The starting design is a 121-residue nanobody with no reliably predicted way of sitting on its target, a peptidase inhibitor family I36 protein from Streptomyces. All structures and binding effects described here come from computation, not measurement.

Target: MRSAYSWAVAAASIAATALTAAPAAPAESAARSFERCPAGHFCLFDGYDGSGLMASFRQGSPNLAGQSMDNRASSLAHNVPDTVWCVYEGRNYTGDYFRVYPGAAGPLSELDNAISSVRRGECSP

Starting design: QLQLVESGGGLVQAGGSMRLSCAASGTISRLLVGWHRQAPGKQRELVARILLFFTSYDDSVKGRFTISRDNTKNTVYLQMNSLKVEDTAVYYCAAAFSKDLLPPRGPFDYWGQGTQVTVSS

This is the structural model for those sequences.
């Protein structure tokens, strides 16, 4: 009972400070992940770091309003092997555009809140 | 025709820092811009590229050099830290109209005249 007597004294002062603070770390890492984009999908996120609302696509969308993402996307992830995807500033694959290659993930920067359609394949209007 | 003018080169001691600027005669916000360098007797090599938020660096400069862009001034910067004697070269700014977002790619169509960077030991 000496060890139990010792831990009781330590628990009164040290266990309270030991730090049940550990819970903070896991929640922060889970909120920010491009990895939540499923394999075989192209994804748009309304956060800059793969956070927030996610829309995922296998073929694309002519109007991102259908996914609540029209002019809202702030980052992307391209988890579709061997296929170029195109992001357009206009609906129905119109306006200025850019090609996104497999494995790309990151913030949209000057395209932040500017993307209205996306599709797999050629980037021609 | 797009024109590019480099500035900020000069003499610096090893371990020092220097910032190069590339002023463009037109809008650069959606333009692929790259810094290249050529040391005496060597081939010109890519140092860094930027298109939108995407950047790419040669392995020899990662962690020491940073490319950035100021669209309001139509200027691209190369911040060079922890400079080494082997960084001595003429540095060239180059640009292209590229649609390749990641990685930033393309041959470069427009070139500046270069700025000398000399790192002394």
């Amino acid at each position: 009972m000496r060890s139990a007597y010792s831990w009781a004294v330590a628990a009164a002062s040290i266990a309270a400070t030991a730090l049940t603070a550990a819970p903070a770390a896991p929640a922060e890492s889970a909120a920010r992940s491009f990895e939540r984009c499923p394999a075989g999908h192209f994804c748009l996120f309304d956060g800059y770091d793969g956070s927030g609302l996610m829309a995922s696509f296998r073929q694309g969308s002519p109007n991102l309003a259908g996914q609540s993402m029209d002019n809202r996307a702030s980052s992307l992830a391209h988890n579709v092997p061997d296929t170029v995807w195109c992001v357009y500033e206009g609906r129905n694959y119109t306006g200025d555009y850019f090609r996104v290659y497999p494995g790309a993930a990151g913030p949209l920067s000057e395209l932040d809140n500017a993307i209205s359609s996306v599709r797999r394949g050629e980037c021609s209007p | 025709q797009l024109q590019l003018v480099e500035s900020g080169g000069g003499l610096v001691q090893a371990g020092g820092s220097m910032r190069l600027s590339c002023a463009a005669s037109g809008t650069i916000s959606r333009l692929l811009v790259g810094w290249h360098r050529q040391a005496p007797g060597k081939q010109r090599e890519l140092v860094a590229r930027i298109l939108l938020f995407f950047t790419s660096y040669d392995d020899s400069v990662k962690g020491r050099f940073t490319i950035s862009r100021d669209n309001t001034k139509n200027t691209v910067y190369l911040q060079m830290n922890s400079l080494k004697v082997e960084d001595t070269a003429v540095y060239y700014c180059a640009a292209a109209f590229s649609k390749d977002l990641l990685p930033p790619r393309g041959p470069f169509d427009y070139w500046g005249q270069g700025t000398q960077v000399t790192v002394s030991s």

Residues are numbered sequentially along each chain, not by an antibody scheme. Each mutant is built on the best design so far, called the reference, and compared with it.

Problem: What does L102F do in the binder's CDR3 loop?

Solution: Predicted binding is about the same, so the starting design remains the reference. Leu102 had no dependable placement. Phe102 rests against the target's Ala104, but that contact brings no clear advantage.

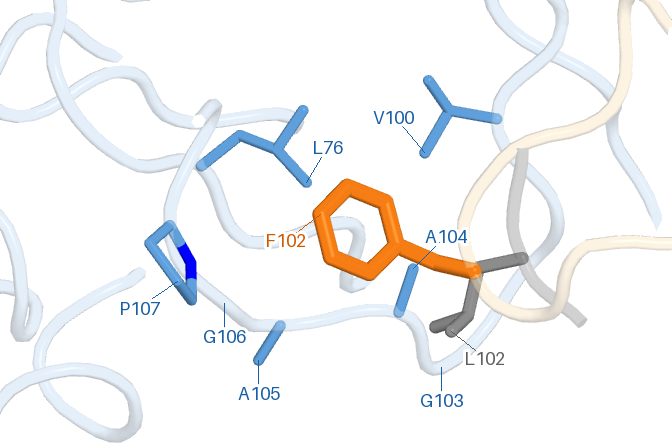
L102F near the target's Val100 and Ala104, with the old side chain gray, the new one orange and target residues blue. Only one of the repeated predictions is pictured each time, with dashes for its possible hydrogen bonds; only those that persist from model to model count as bonds in the text.

Problem: How does L52V, a shorter hydrophobic side chain in CDR2, fare?

Solution: It comes out behind in the prediction and is dropped. Neither version settles convincingly on the target, so contacts cannot explain the difference.

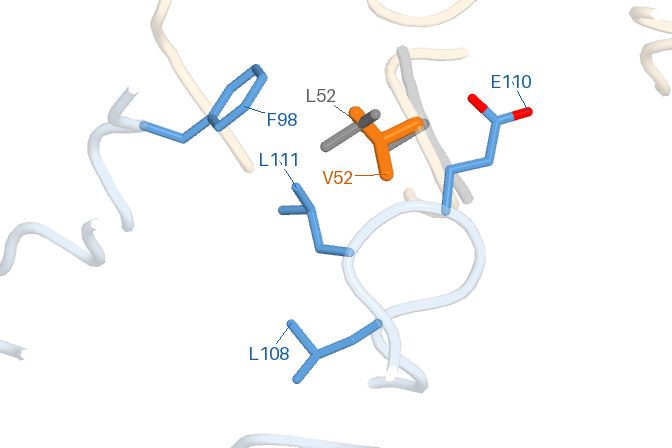
L52V beside the target's Phe98, Leu108, Glu110 and Leu111.

Problem: What happens when F53G removes an aromatic side chain from CDR2?

Solution: The substitution is predicted to stabilize the complex, and this mutant becomes the reference. The nanobody now has a defined placement, with the backbone of its Gly53 hydrogen-bonded to the target's Ser109. Glycine's small size and flexibility probably let the loop approach more closely than phenylalanine allowed.

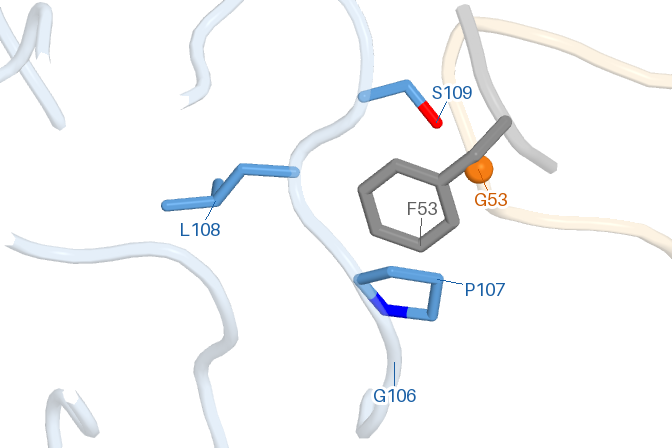
F53G alongside the target's Gly106, Pro107, Leu108 and Ser109.

Problem: What is the effect of S29V in CDR1?

Solution: The prediction is essentially level, and Ser29 stays. Serine lay against the target's Glu110, whereas valine makes no lasting contact. Elsewhere, the binder's Leu102 gains a backbone hydrogen bond with the target's Tyr101, which may offset the loss.

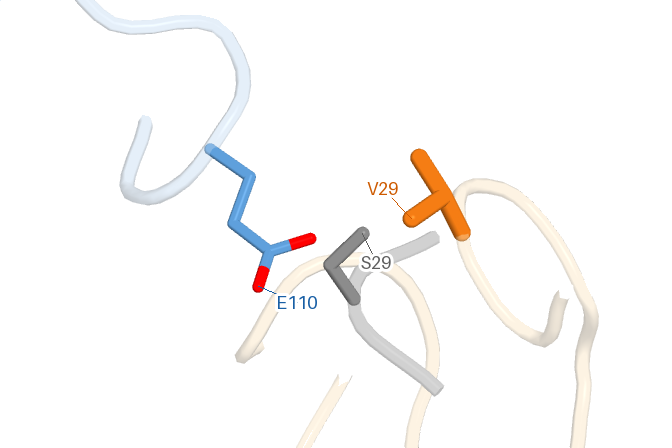
S29V with the target's Glu110.

Problem: How does CDR3 respond to an aromatic ring, with L101F?

Solution: Predicted binding is weaker, so the reference stands. Leu101 nestled against the target's Phe98 and Val100 and shared a backbone hydrogen bond with Arg99 on the same strand. With Phe101, the nanobody's placement becomes uncertain. The ring may be too bulky to let the two backbones pair.

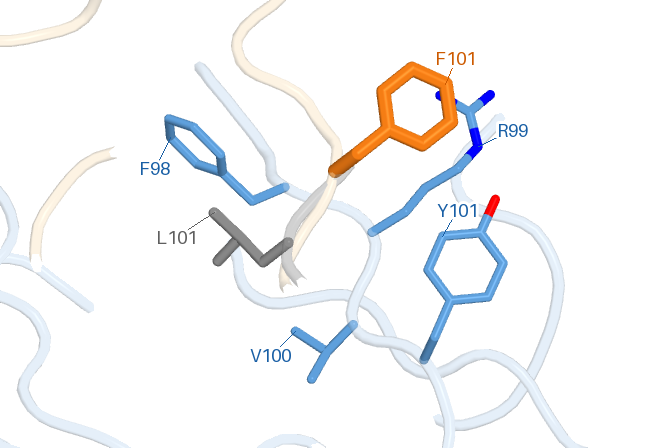
L101F beside the target's Phe98, Arg99, Val100 and Tyr101.

Problem: What comes of R30K, exchanging one positive residue for another in CDR1?

Solution: Predicted binding hardly moves, and Arg30 is retained. Arginine formed salt bridges with the target's Glu89 and Asp96. Lysine keeps only the Glu89 bridge but leans on the target's Phe98, apparently an even trade.

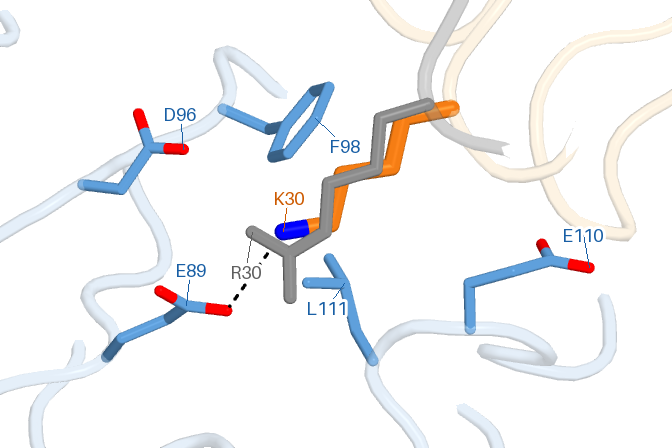
R30K among the target's Glu89, Asp96 and Phe98.

Problem: What do L52P in CDR2 and D100Y in CDR3 do together?

Solution: The mutant is predicted to bind far worse and is set aside. Leu52 touched the target's Phe98 and Leu111. Asp100 formed a salt bridge with the target's Arg99 and both touched and hydrogen-bonded to its Tyr101. No reliable arrangement survives the pair. Proline could distort CDR2, and tyrosine removes a complementary charge, but their effects cannot be separated.

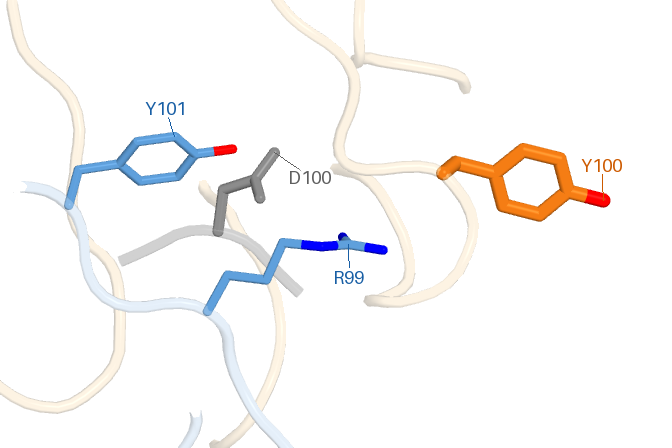
D100Y, laid onto the reference's pose, near the target's Arg99 and Tyr101.

Problem: What about G53Q in CDR2 combined with K99I in CDR3?

Solution: This pair comes out far behind in the prediction and is not kept. Gly53 bonded to the target's Ser109, while Lys99 made a salt bridge to the target's Asp96, lay against its Tyr97 and paired backbones with its Arg99. The mutant has no clear placement. Added bulk in CDR2, lost charge in CDR3, or both could be responsible.

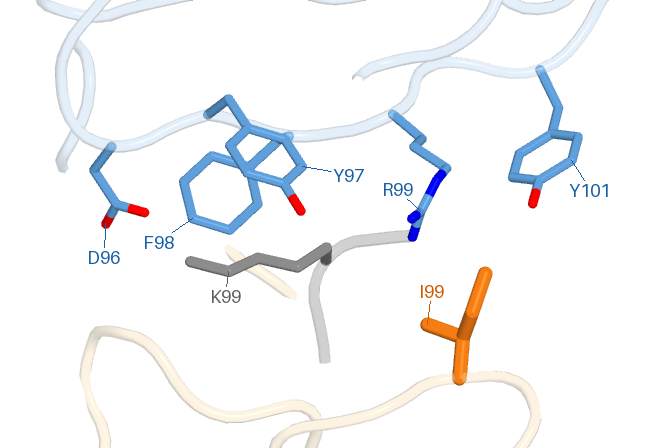
K99I, laid onto the reference's pose, near the target's Asp96, Tyr97 and Arg99.

Problem: How does G53R fare on its own in CDR2?

Solution: It is predicted to destabilize the complex, so Gly53 stays. The defined placement is lost, and with it the backbone bond to the target's Ser109. Phenylalanine, glutamine and arginine here all accompany an uncertain complex, suggesting little room for a large side chain.

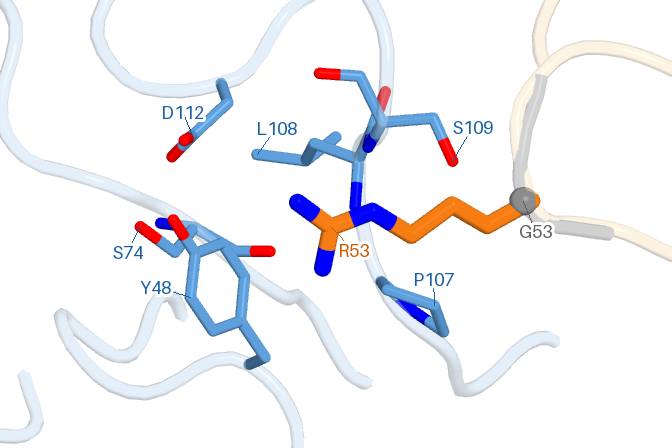
G53R, laid onto the reference's pose, near the target's Pro107, Ser109 and Asp112.

Problem: What follows from L101I, swapping leucine for its isomer in CDR3?

Solution: Predicted binding is much stronger, and this mutant becomes the reference. Like leucine, Ile101 contacts the target's Phe98 and Val100 and pairs backbones with its Arg99, but it adds a backbone hydrogen bond with the target's Tyr101. The binder's Pro104 now rests on that tyrosine too, although Asp100 loses its hydrogen bond to it. The binder's Phe54 also reaches the target's Ala104.

Isoleucine branches next to the backbone and favors an extended shape. That plausibly helps CDR3 lie along the target's strand without the bulk of phenylalanine.

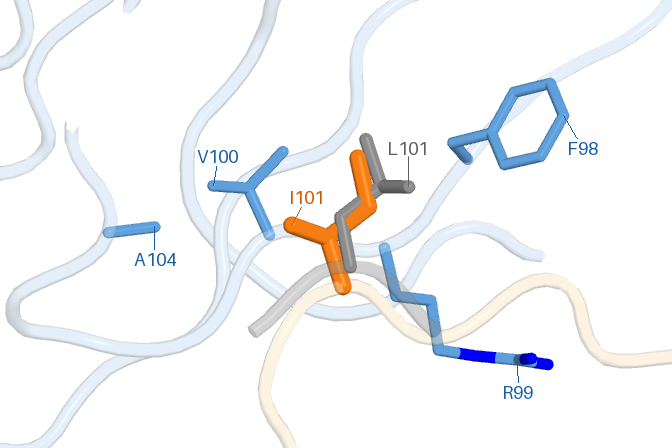
L101I beside the target's Phe98, Arg99, Val100 and Ala104.

Problem: What do G106P and P107E do further along CDR3?

Solution: The mutant comes out far ahead in the prediction, and both substitutions join the reference. Neither binder position holds a lasting target contact before or after. The gains lie elsewhere: the binder's Ser29 and the backbone of its Arg30 hydrogen-bond to the target's Glu110, and the binder's Leu51 meets the target's Phe98. The pair may reshape CDR3 and so adjust how the other loops sit, but neither substitution can be credited alone.

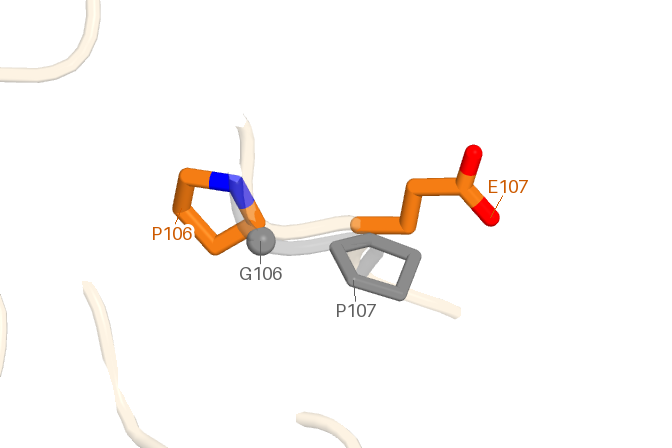
G106P and P107E, with the old binder laid onto the new pose and no target residue close enough to draw.

Problem: How do L52H in CDR2 and S98N in CDR3 fare together?

Solution: Predicted binding is much weaker, and neither is kept. Leu52 lay against the target's Phe98, Glu110 and Leu111. His52 keeps the two hydrophobic partners and hydrogen-bonds to Glu110. However, the binder's Ser29 and Arg30 lose their newly gained bonds to that glutamate, and Arg30 stops resting on it.

Binder position 98 only grazes the target's Phe98 either way, while the neighboring Lys99 gains contact with that ring. Histidine may compete with CDR1 for Glu110, though this mutant does not isolate its effect.

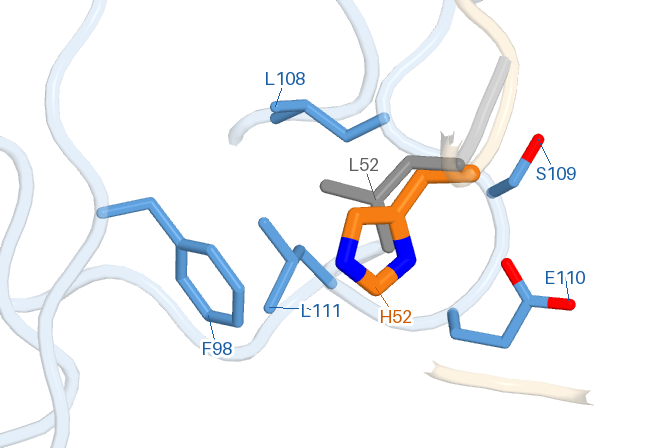
L52H among the target's Phe98, Glu110 and Leu111.

Problem: What happens when L51D puts a negative charge in CDR2?

Solution: It is predicted to destabilize the complex greatly, so Leu51 stays. Leucine touched the target's Phe98, while aspartate finds no steady partner. The target's Glu110 also loses its hydrogen bonds to the binder's Ser29 and Arg30 backbone, and its salt bridge to the binder's framework Arg69. A carboxylate is probably a poor neighbor for the nonpolar ring, and the disturbance seems to spread.

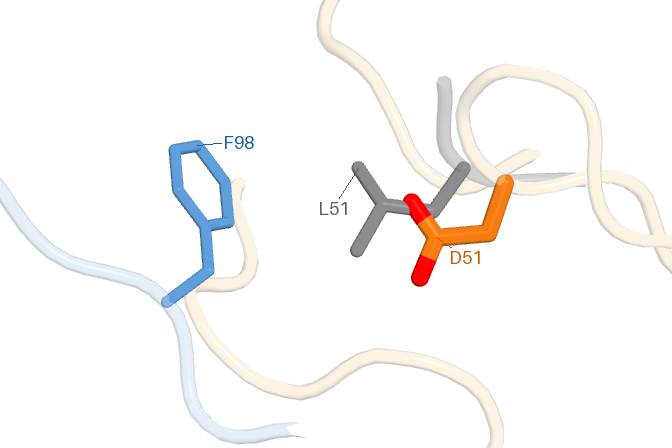
L51D with the target's Phe98.

Problem: What does Y57I do further along CDR2?

Solution: The mutant is predicted to bind about equally well, leaving the reference unchanged. Neither tyrosine nor isoleucine consistently touches the target, which likely explains the tolerance.

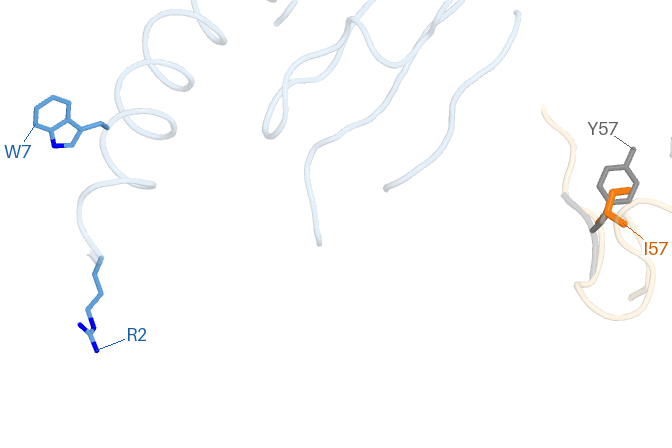
Y57I with the target's Arg2 and Trp7.

Problem: What happens when L52R puts a positive charge in CDR2?

Solution: The mutant is predicted to bind far worse and is dropped. Arg52 keeps leucine's contact with the target's Phe98 and forms a salt bridge with its Glu110, but no longer touches its Leu111. The binder's Ser29 and Arg30 backbone lose their bonds to Glu110, and Arg30 leaves the target's Phe98 as the binder's Lys99 gains it. As with histidine, a new polar contact appears to displace more useful ones.

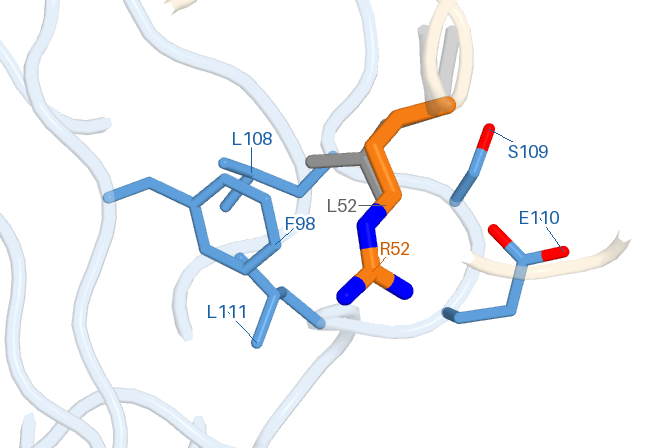
L52R among the target's Phe98, Glu110 and Leu111.

The best design in this series carries F53G, L101I, G106P and P107E. It is predicted to bind far better than the starting design, with a confidently modelled interface.

Final design: QLQLVESGGGLVQAGGSMRLSCAASGTISRLLVGWHRQAPGKQRELVARILLGFTSYDDSVKGRFTISRDNTKNTVYLQMNSLKVEDTAVYYCAAAFSKDILPPRPEFDYWGQGTQVTVSS

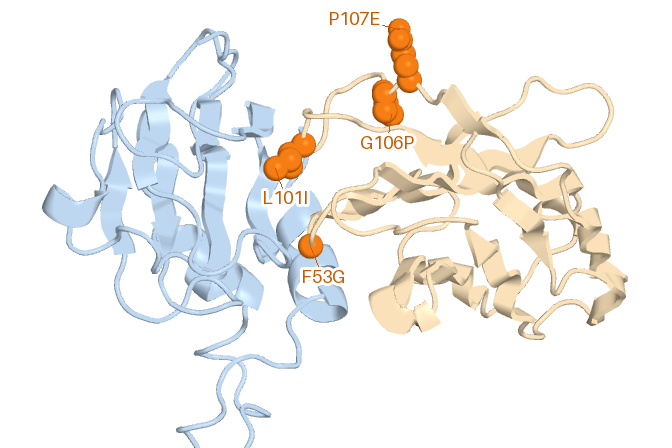
The whole final complex, with the target pale blue, the binder pale orange and side chains that differ from the start as orange spheres.

The predictions favor a binder that pairs its backbone with the target around Arg99 and Tyr101 and covers the hydrophobic surface near the target's Phe98. Isoleucine does best of the residues tried at binder position 101. Leucines are favored at binder positions 51 and 52, and glycine at 53, while the binder's Phe54 covers the target's Leu76 and its stretch from Ala104 to Leu108. The binder's Pro106 and Glu107 are favored as a pair, seemingly for loop shape.

Complementary charges surround this core. The binder's Arg30 meets the target's Glu89 and Asp96, its Lys99 also meets Asp96, and its Asp100 meets the target's Arg99. The binder's Ser29, Arg30, Arg69 and Asn71 together hold the target's Glu110.

In the binder, the predictions argue against large side chains at 53, phenylalanine at 101, aspartate at 51, and valine or arginine at 52. They also caution against a new bond to the target's Glu110 that costs the ones already there.